User: The target is an anti-sigma factor antagonist from Streptosporangiaceae.

Target sequence: MDPLHLTTSHRDGTVTVAVSGELDIATTELLRSHLLTLLREACGAPQASMIIEVSRLSFIDAAGLGILISVYNHAQRQHTPLRIAGVPPAMRRLLRITGLDGRLA

Starting minibinder sequence: HNGKELTEEELFEILEEFEKIINKVREYLKKRGYRPYGIDYLFIRFKNGEMELALTFQNKKGEKVVVSLRYENGKLYAEMRLVKN

Here is the predicted structure of the unmutated complex.
Amino acid sequence: MDPLHLTTSHRDGTVTVAVSGELDIATTELLRSHLLTLLREACGAPQASMIIEVSRLSFIDAAGLGILISVYNHAQRQHTPLRIAGVPPAMRRLLRITGLDGRLA
Amino acid sequence: HNGKELTEEELFEILEEFEKIINKVREYLKKRGYRPYGIDYLFIRFKNGEMELALTFQNKKGEKVVVSLRYENGKLYAEMRLVKN
Repeated sequence: MDPLHLTTSHRDGTVTVAVSGELDIATTELLRSHLLTLLREACGAPQASMIIEVSRLSFIDAAGLGILISVYNHAQRQHTPLRIAGVPPAMRRLLRITGLDGRLA
Repeated sequence: HNGKELTEEELFEILEEFEKIINKVREYLKKRGYRPYGIDYLFIRFKNGEMELALTFQNKKGEKVVVSLRYENGKLYAEMRLVKN
């Protein structure tokens, strides 16, 4: 039982959200809401970018992956650079097995 | 029973077995006219390697097969079943 925890920091127009704990259907709306708020604040700012750092995730399911993909796509539509960093090797391989690895690049 | 932590190497080895099985199943089903349809469910707990993956395949007639892989407490489970209407 590792509750979802988010840490947000700003530096030079980049906002970084570090995500730790369990990202699942019970916690995805918390993450989604937070990330979309930050994206809205970055909208129209040509030097703005976002990093979602996931190296400390302890658990993820399909709902959690779906939220990451959804937020990534949202950032692309509004032209805000967004990168998902620190993807654990096991998660990266699981994304390859399921064919989702291109959806988060 | 305890939630043993896995080393990164141990978790990597389990996922290699998952990938081998899934690749064999994909080829077997592809030869029978099935192609990937969707992901039914998936999870992974990184500490102890508990994970489950359920993939659906579908042929041109709309018939579906579900392939399920699960790793739990040191054991790998694999199942393939036809979806009944």

Advisor: All structures and binding outcomes here are computed predictions, not experimental measurements.

User: Could the binder swaps R45E and F46I together cost it some of its grip on the target?

Advisor: Yes, the predicted grip loosens greatly. In the starting design, R45 forms a salt bridge with target E22, and F46 nestles among target residues including I60, P88 and M91. The variant has no reliable pose. Charge repulsion and the missing ring could both contribute. The starting design remains our reference for comparison.

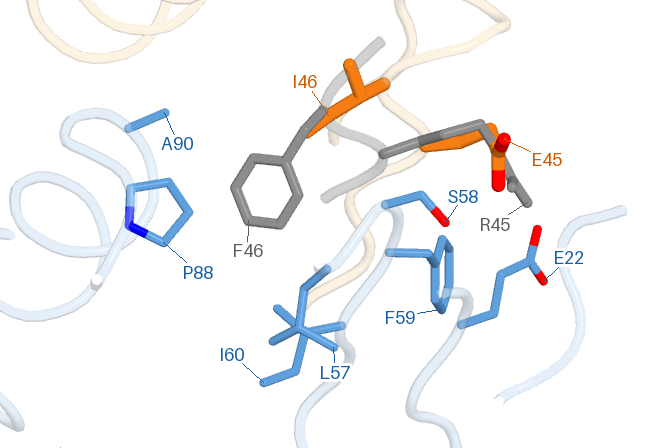
R45E and F46I are laid onto the reference pose near target E22, I60 and P88, with old side chains gray, new ones orange and target residues blue. Dashes in these pictures mark polar contacts in a single prediction; a bond that most other predictions lack is treated as absent in the text.

User: With E16D, would the binder hold on more firmly?

Advisor: Yes, it is predicted to hold more firmly. In the binder's first helix, E16 only grazes target R93, whereas D16 forms a salt bridge with it, although binder F12 loses its contact with that arginine. The shorter side chain seems to place the charge better. This variant becomes the reference.

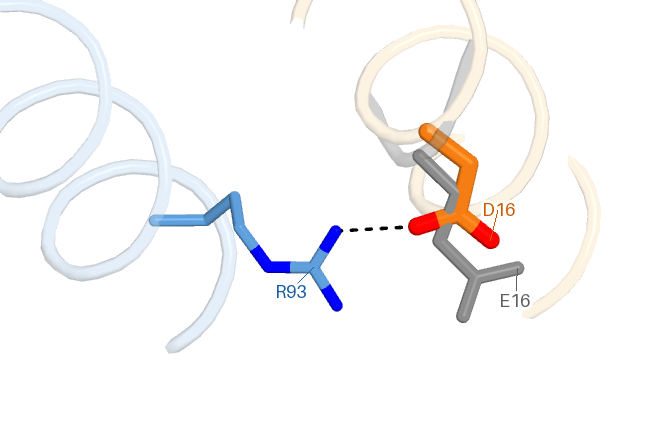
E16D is shown with target R93.

User: Tell me whether the F43Q variant gains or loses affinity.

Advisor: It loses predicted affinity, so F43 stays. On the binder's first strand, glutamine lies against target F59 and D61 as phenylalanine does, and binder F12 regains its contact with target R93. These contacts do not explain the loss.

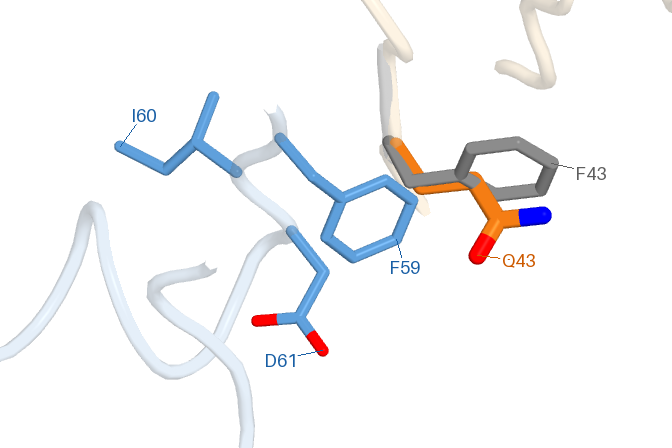
F43Q is shown with target F59, I60 and D61.

User: Predict the effect of F43W on complex formation.

Advisor: Complex formation is predicted to be about the same, and the reference is unchanged. Tryptophan also rests on target F59 and D61, while binder L42 stops packing against target A62. The larger ring finds no new partner.

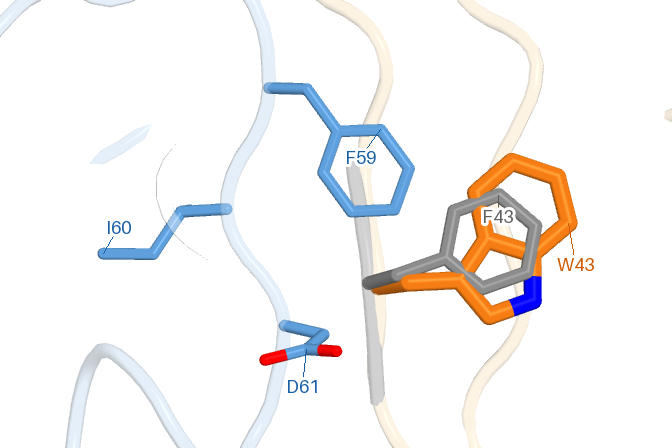
F43W appears beside target F59, I60 and D61.

User: Could L15H cost the binder some grip?

Advisor: Yes, the modelled grip loosens sharply. From the first helix, L15 presses against target A90 and R93, while the histidine variant cannot be placed with confidence. A polar ring probably suits this spot poorly, since alanine and the stem of arginine offer a hydrocarbon surface.

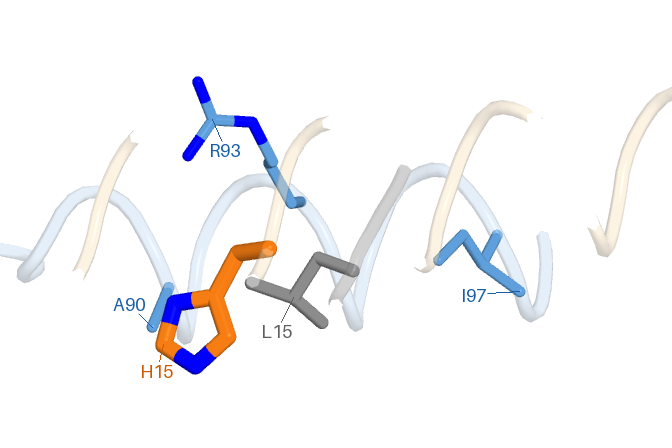
L15H is shown with target A90, R93 and I97.

User: Would E19W give the binder a firmer hold?

Advisor: No, the predicted hold is much weaker. E19, also in the first helix, makes a salt bridge with target R93 and touches I97. Tryptophan contacts target R96 and I97 but gives up the bridge, and binder I22 loses touch with target I97. The added bulk apparently cannot replace the charge pair.

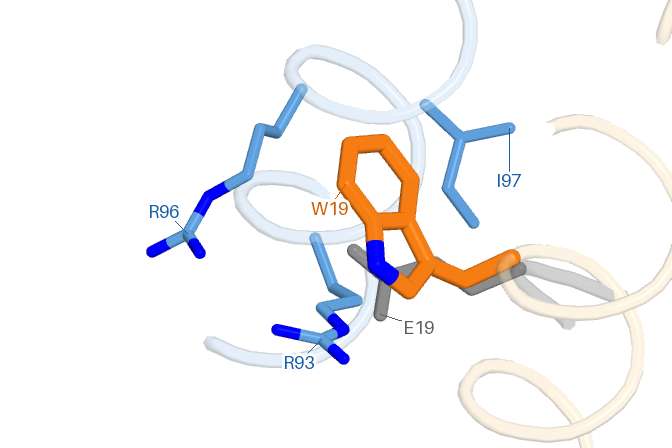
E19W is shown with target R93, R96 and I97.

User: Does the variant with L42Y and F46H gain or lose affinity?

Advisor: It loses a great deal of predicted affinity. In the reference, L42 contacts target D61, A62 and L65, and F46 fills the site around target I60 and M91. No dependable pose emerges for the variant. Both swaps add polarity to largely nonpolar contacts, a plausible cause, but their effects cannot be separated.

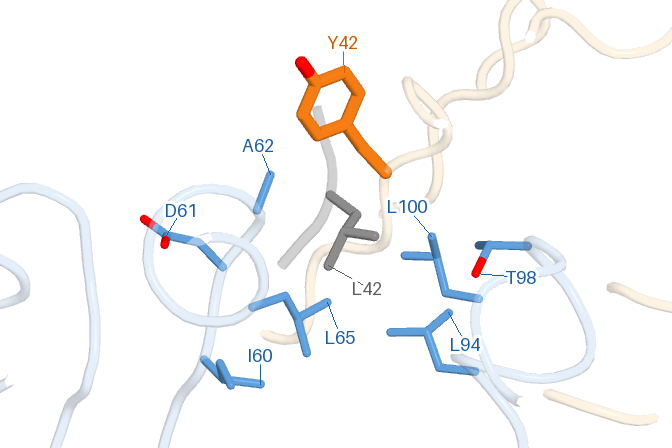
L42Y is laid onto the reference pose near target D61, A62 and L65.

User: Predict how I44L with F46I affects complex formation.

Advisor: Complex formation is predicted to be disfavoured. L44 keeps the backbone hydrogen bond to target I60 and the contact with L94, and also reaches A90 and M91. I46 keeps its backbone bond to target S58 but loses the ring's contacts with F59, I60, A90 and M91. That thinner packing may outweigh leucine's additions, though neither swap is tested alone.

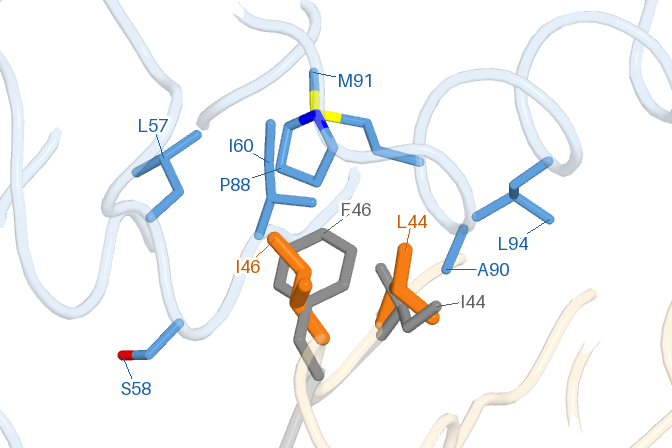
I44L and F46I are shown with target S58, I60, A90, M91 and L94.

User: Could F43S loosen the binder's grip?

Advisor: No, the predicted grip tightens. Serine still touches target F59 and D61. Elsewhere, binder L15 gains target L94, while binder L42 loses target D61 and L65. A small residue may let the interface settle differently, which would fit glutamine and tryptophan bringing no gain, but the contacts leave the cause uncertain. The reference now carries E16D and F43S.

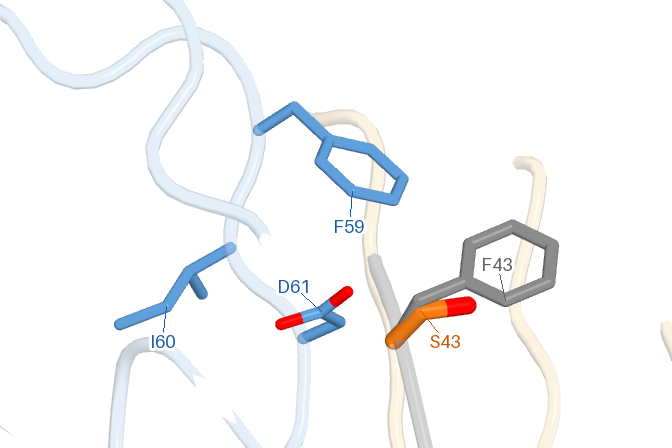
F43S is shown with target F59, I60 and D61.

User: With R45Q, would the binder hold on more firmly?

Advisor: No, less firmly, according to the prediction. Glutamine still lies against target F59 but, being neutral, cannot keep arginine's salt bridge with target E22. Binder L15 also loses target L94 and I97, so the cost may extend beyond the strand.

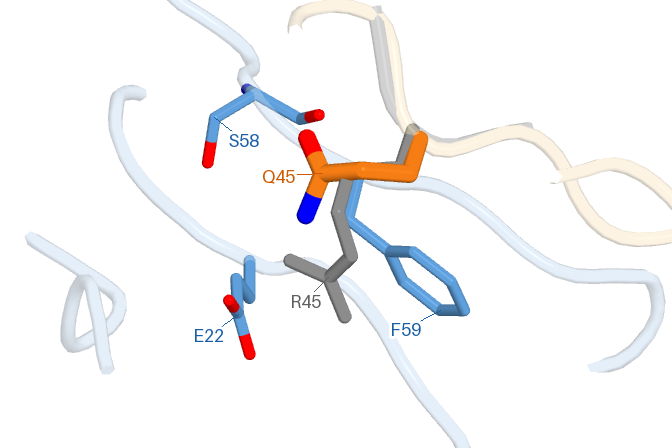
R45Q appears beside target E22, S58 and F59.

User: Tell me whether affinity rises or falls with E19Q and L53Q together.

Advisor: Predicted affinity falls steeply. In the reference, E19 pairs with target R93, and L53, on the second strand, leans on target T98. The variant's pose is too uncertain to read. Removing a charge and making a hydrophobic contact polar could each do harm.

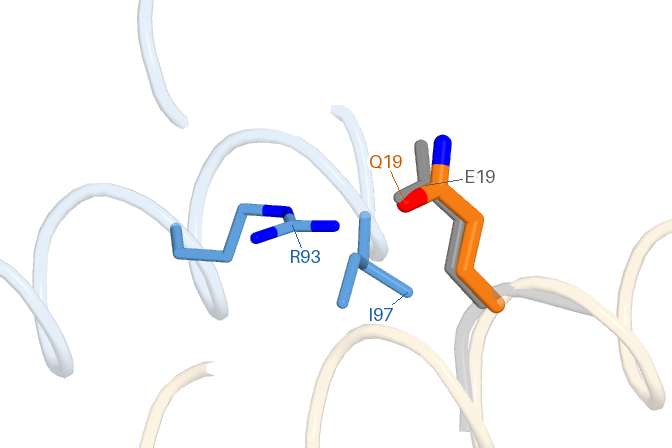
E19Q is laid onto the reference pose near target R93 and I97.

User: What is the predicted effect of L15Q on complex formation?

Advisor: Complex formation is predicted to be strongly disfavoured. L15 spans target A90, R93, L94 and I97 in this reference, while glutamine keeps only A90 and R93. Losing the leucine and isoleucine partners suggests that this position needs a hydrophobic side chain.

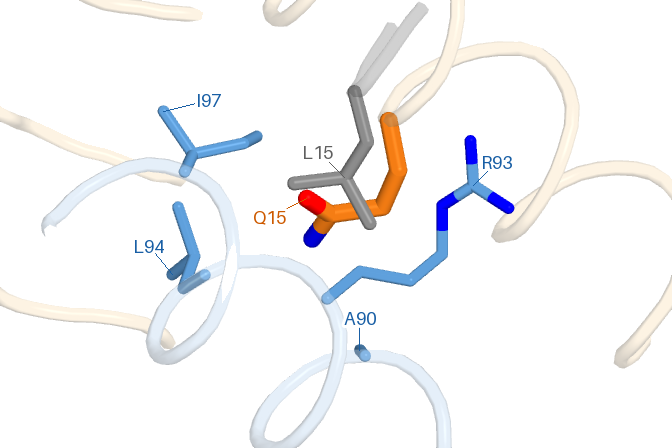
L15Q is shown with target A90, R93, L94 and I97.

User: Could L53P cost the binder some of its grip?

Advisor: Yes, the computed grip is far looser. Proline touches target L94 instead of T98, and binder L55 picks up the T98 contact. Proline lacks a backbone amide hydrogen and restricts backbone shape, so it may distort the second strand.

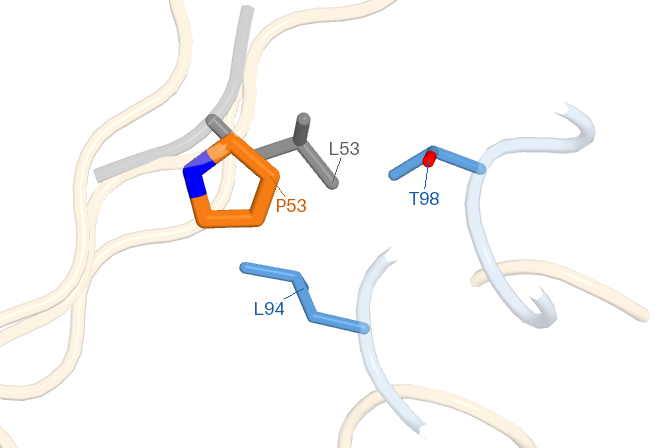
L53P is shown with target L94 and T98.

User: Would the binder hold more firmly with R45K?

Advisor: No, it is expected to hold less firmly. Lysine keeps the positive charge and the contact with target F59, yet the salt bridge to target E22 disappears, and binder L15 loses target L94. Together with R45Q, this suggests that the bridge depends on arginine's reach and forked tip as well as its charge.

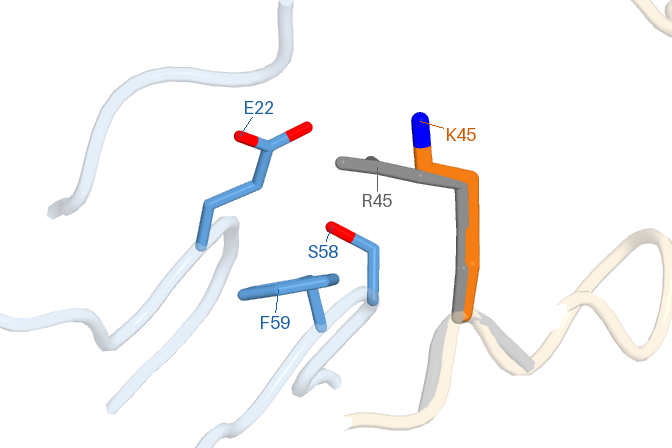
R45K appears beside target E22, S58 and F59.

User: Tell me whether the variant with L15I and F46S gains or loses affinity.

Advisor: It suffers a large loss of predicted affinity. I15 retains leucine's partners, but S46 makes no lasting contact, and the pose shifts. The backbone bonds from binder L42 and I44 to target A62 and I60 break, and binder D40 bonds to A62 instead. Losing the ring may unseat the strand, although a contribution from L15I cannot be excluded.

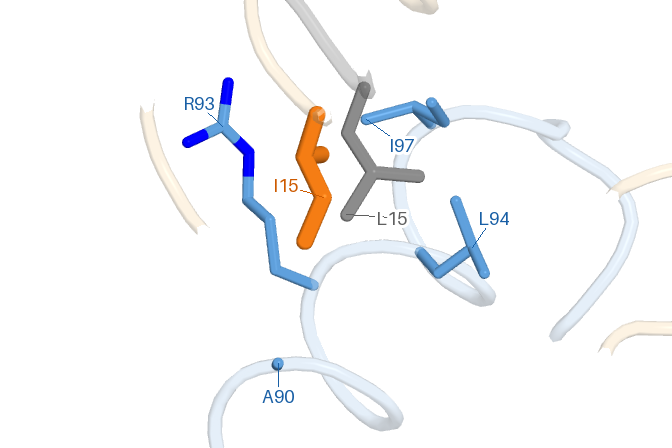
L15I is shown with target A90, R93, L94 and I97.

User: Predict the outcome of L15H on the current reference, which includes S43.

Advisor: Complex formation is again predicted to be strongly disfavoured. Leucine covers target A90, R93, L94 and I97, whereas histidine yields no trustworthy pose. As with glutamine, polarity seems a poor match for this face of the target helix.

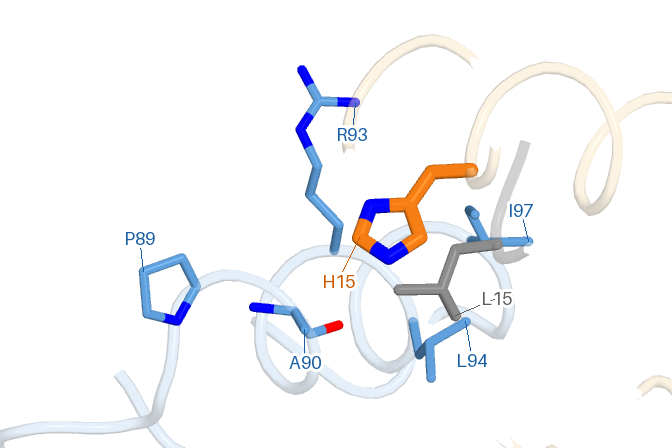
L15H appears beside target P89, A90, R93, L94 and I97.

User: Could D40P with L53V weaken the grip?

Advisor: No, the predicted grip tightens. D40, in the loop before the first strand, has no stable partner, while P40 rests against target T98 and L100. V53 keeps leucine's contact with target T98 and adds L94. Binder Y41 gains target A62, although binder I22, I39 and F46 lose target I97, L100 and F59, respectively. Proline offers a nonpolar surface and valine suits strands, so either or both may help. Both swaps join the reference.

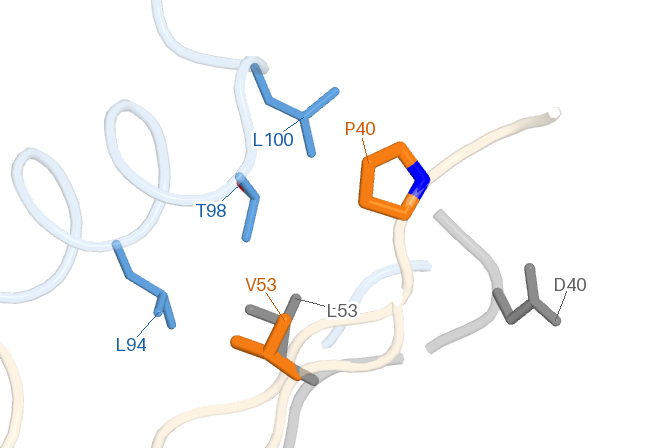
D40P and L53V are shown with target L94, T98 and L100.

User: With E19W and I44K, would the binder hold on more firmly?

Advisor: No, it is predicted to hold far less firmly. In the reference, E19 pairs with target R93, and I44 sits against target A90 and L94. The variant has no convincing pose. E19W alone is already costly on an earlier reference, and a lysine charge in a nonpolar site may add to that, but its share is unknown.

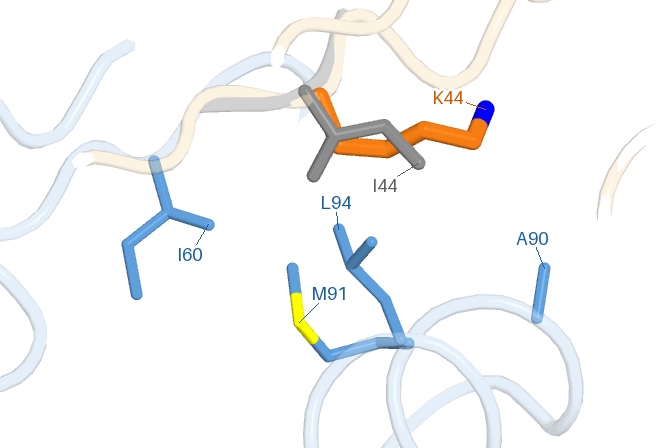
I44K is shown with target I60, A90, M91 and L94.

User: Which design ranks best overall?

Advisor: The variant carrying E16D, D40P, F43S and L53V does. It is predicted to bind far better than the starting design, and its interface is modelled with confidence.

Its sequence is: HNGKELTEEELFEILDEFEKIINKVREYLKKRGYRPYGIPYLSIRFKNGEMEVALTFQNKKGEKVVVSLRYENGKLYAEMRLVKN

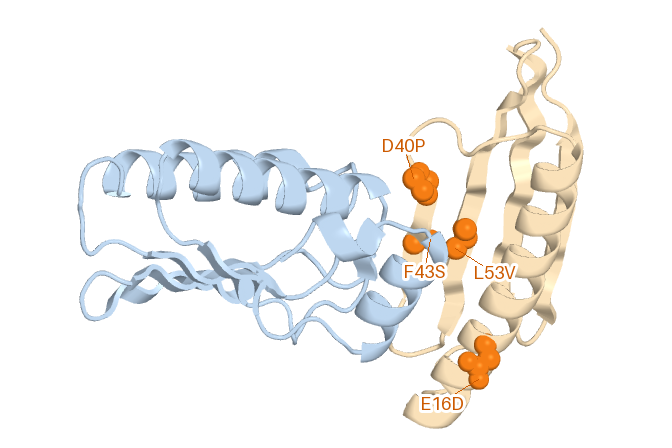
The whole final complex is shown with the target pale blue, the binder pale orange and the side chains that differ from the start as orange spheres.

User: What does this target want from a binder?

Advisor: The predictions favour a binder that lays its backbone alongside the target's strand, with binder positions 42, 44 and 46 hydrogen bonding to target A62, I60 and S58. Hydrophobic L42, I44 and especially the widely packed F46 appear to anchor this stretch, though they are only changed in paired swaps. Between them, serine does best of the residues tried at 43, and arginine at 45, where it reaches target E22.

Against the target helix, the predictions favour leucine at binder position 15, with acidic D16 and E19 engaging target R93. Binder P40 and V53 are favoured as a pair, covering target L94, T98 and L100.

They argue against polar residues at binder position 15, giving up the acid at 19, replacing the arginine at 45 even with lysine, and proline at 53. Every variant lacking the phenylalanine at 46 is also predicted to bind more weakly.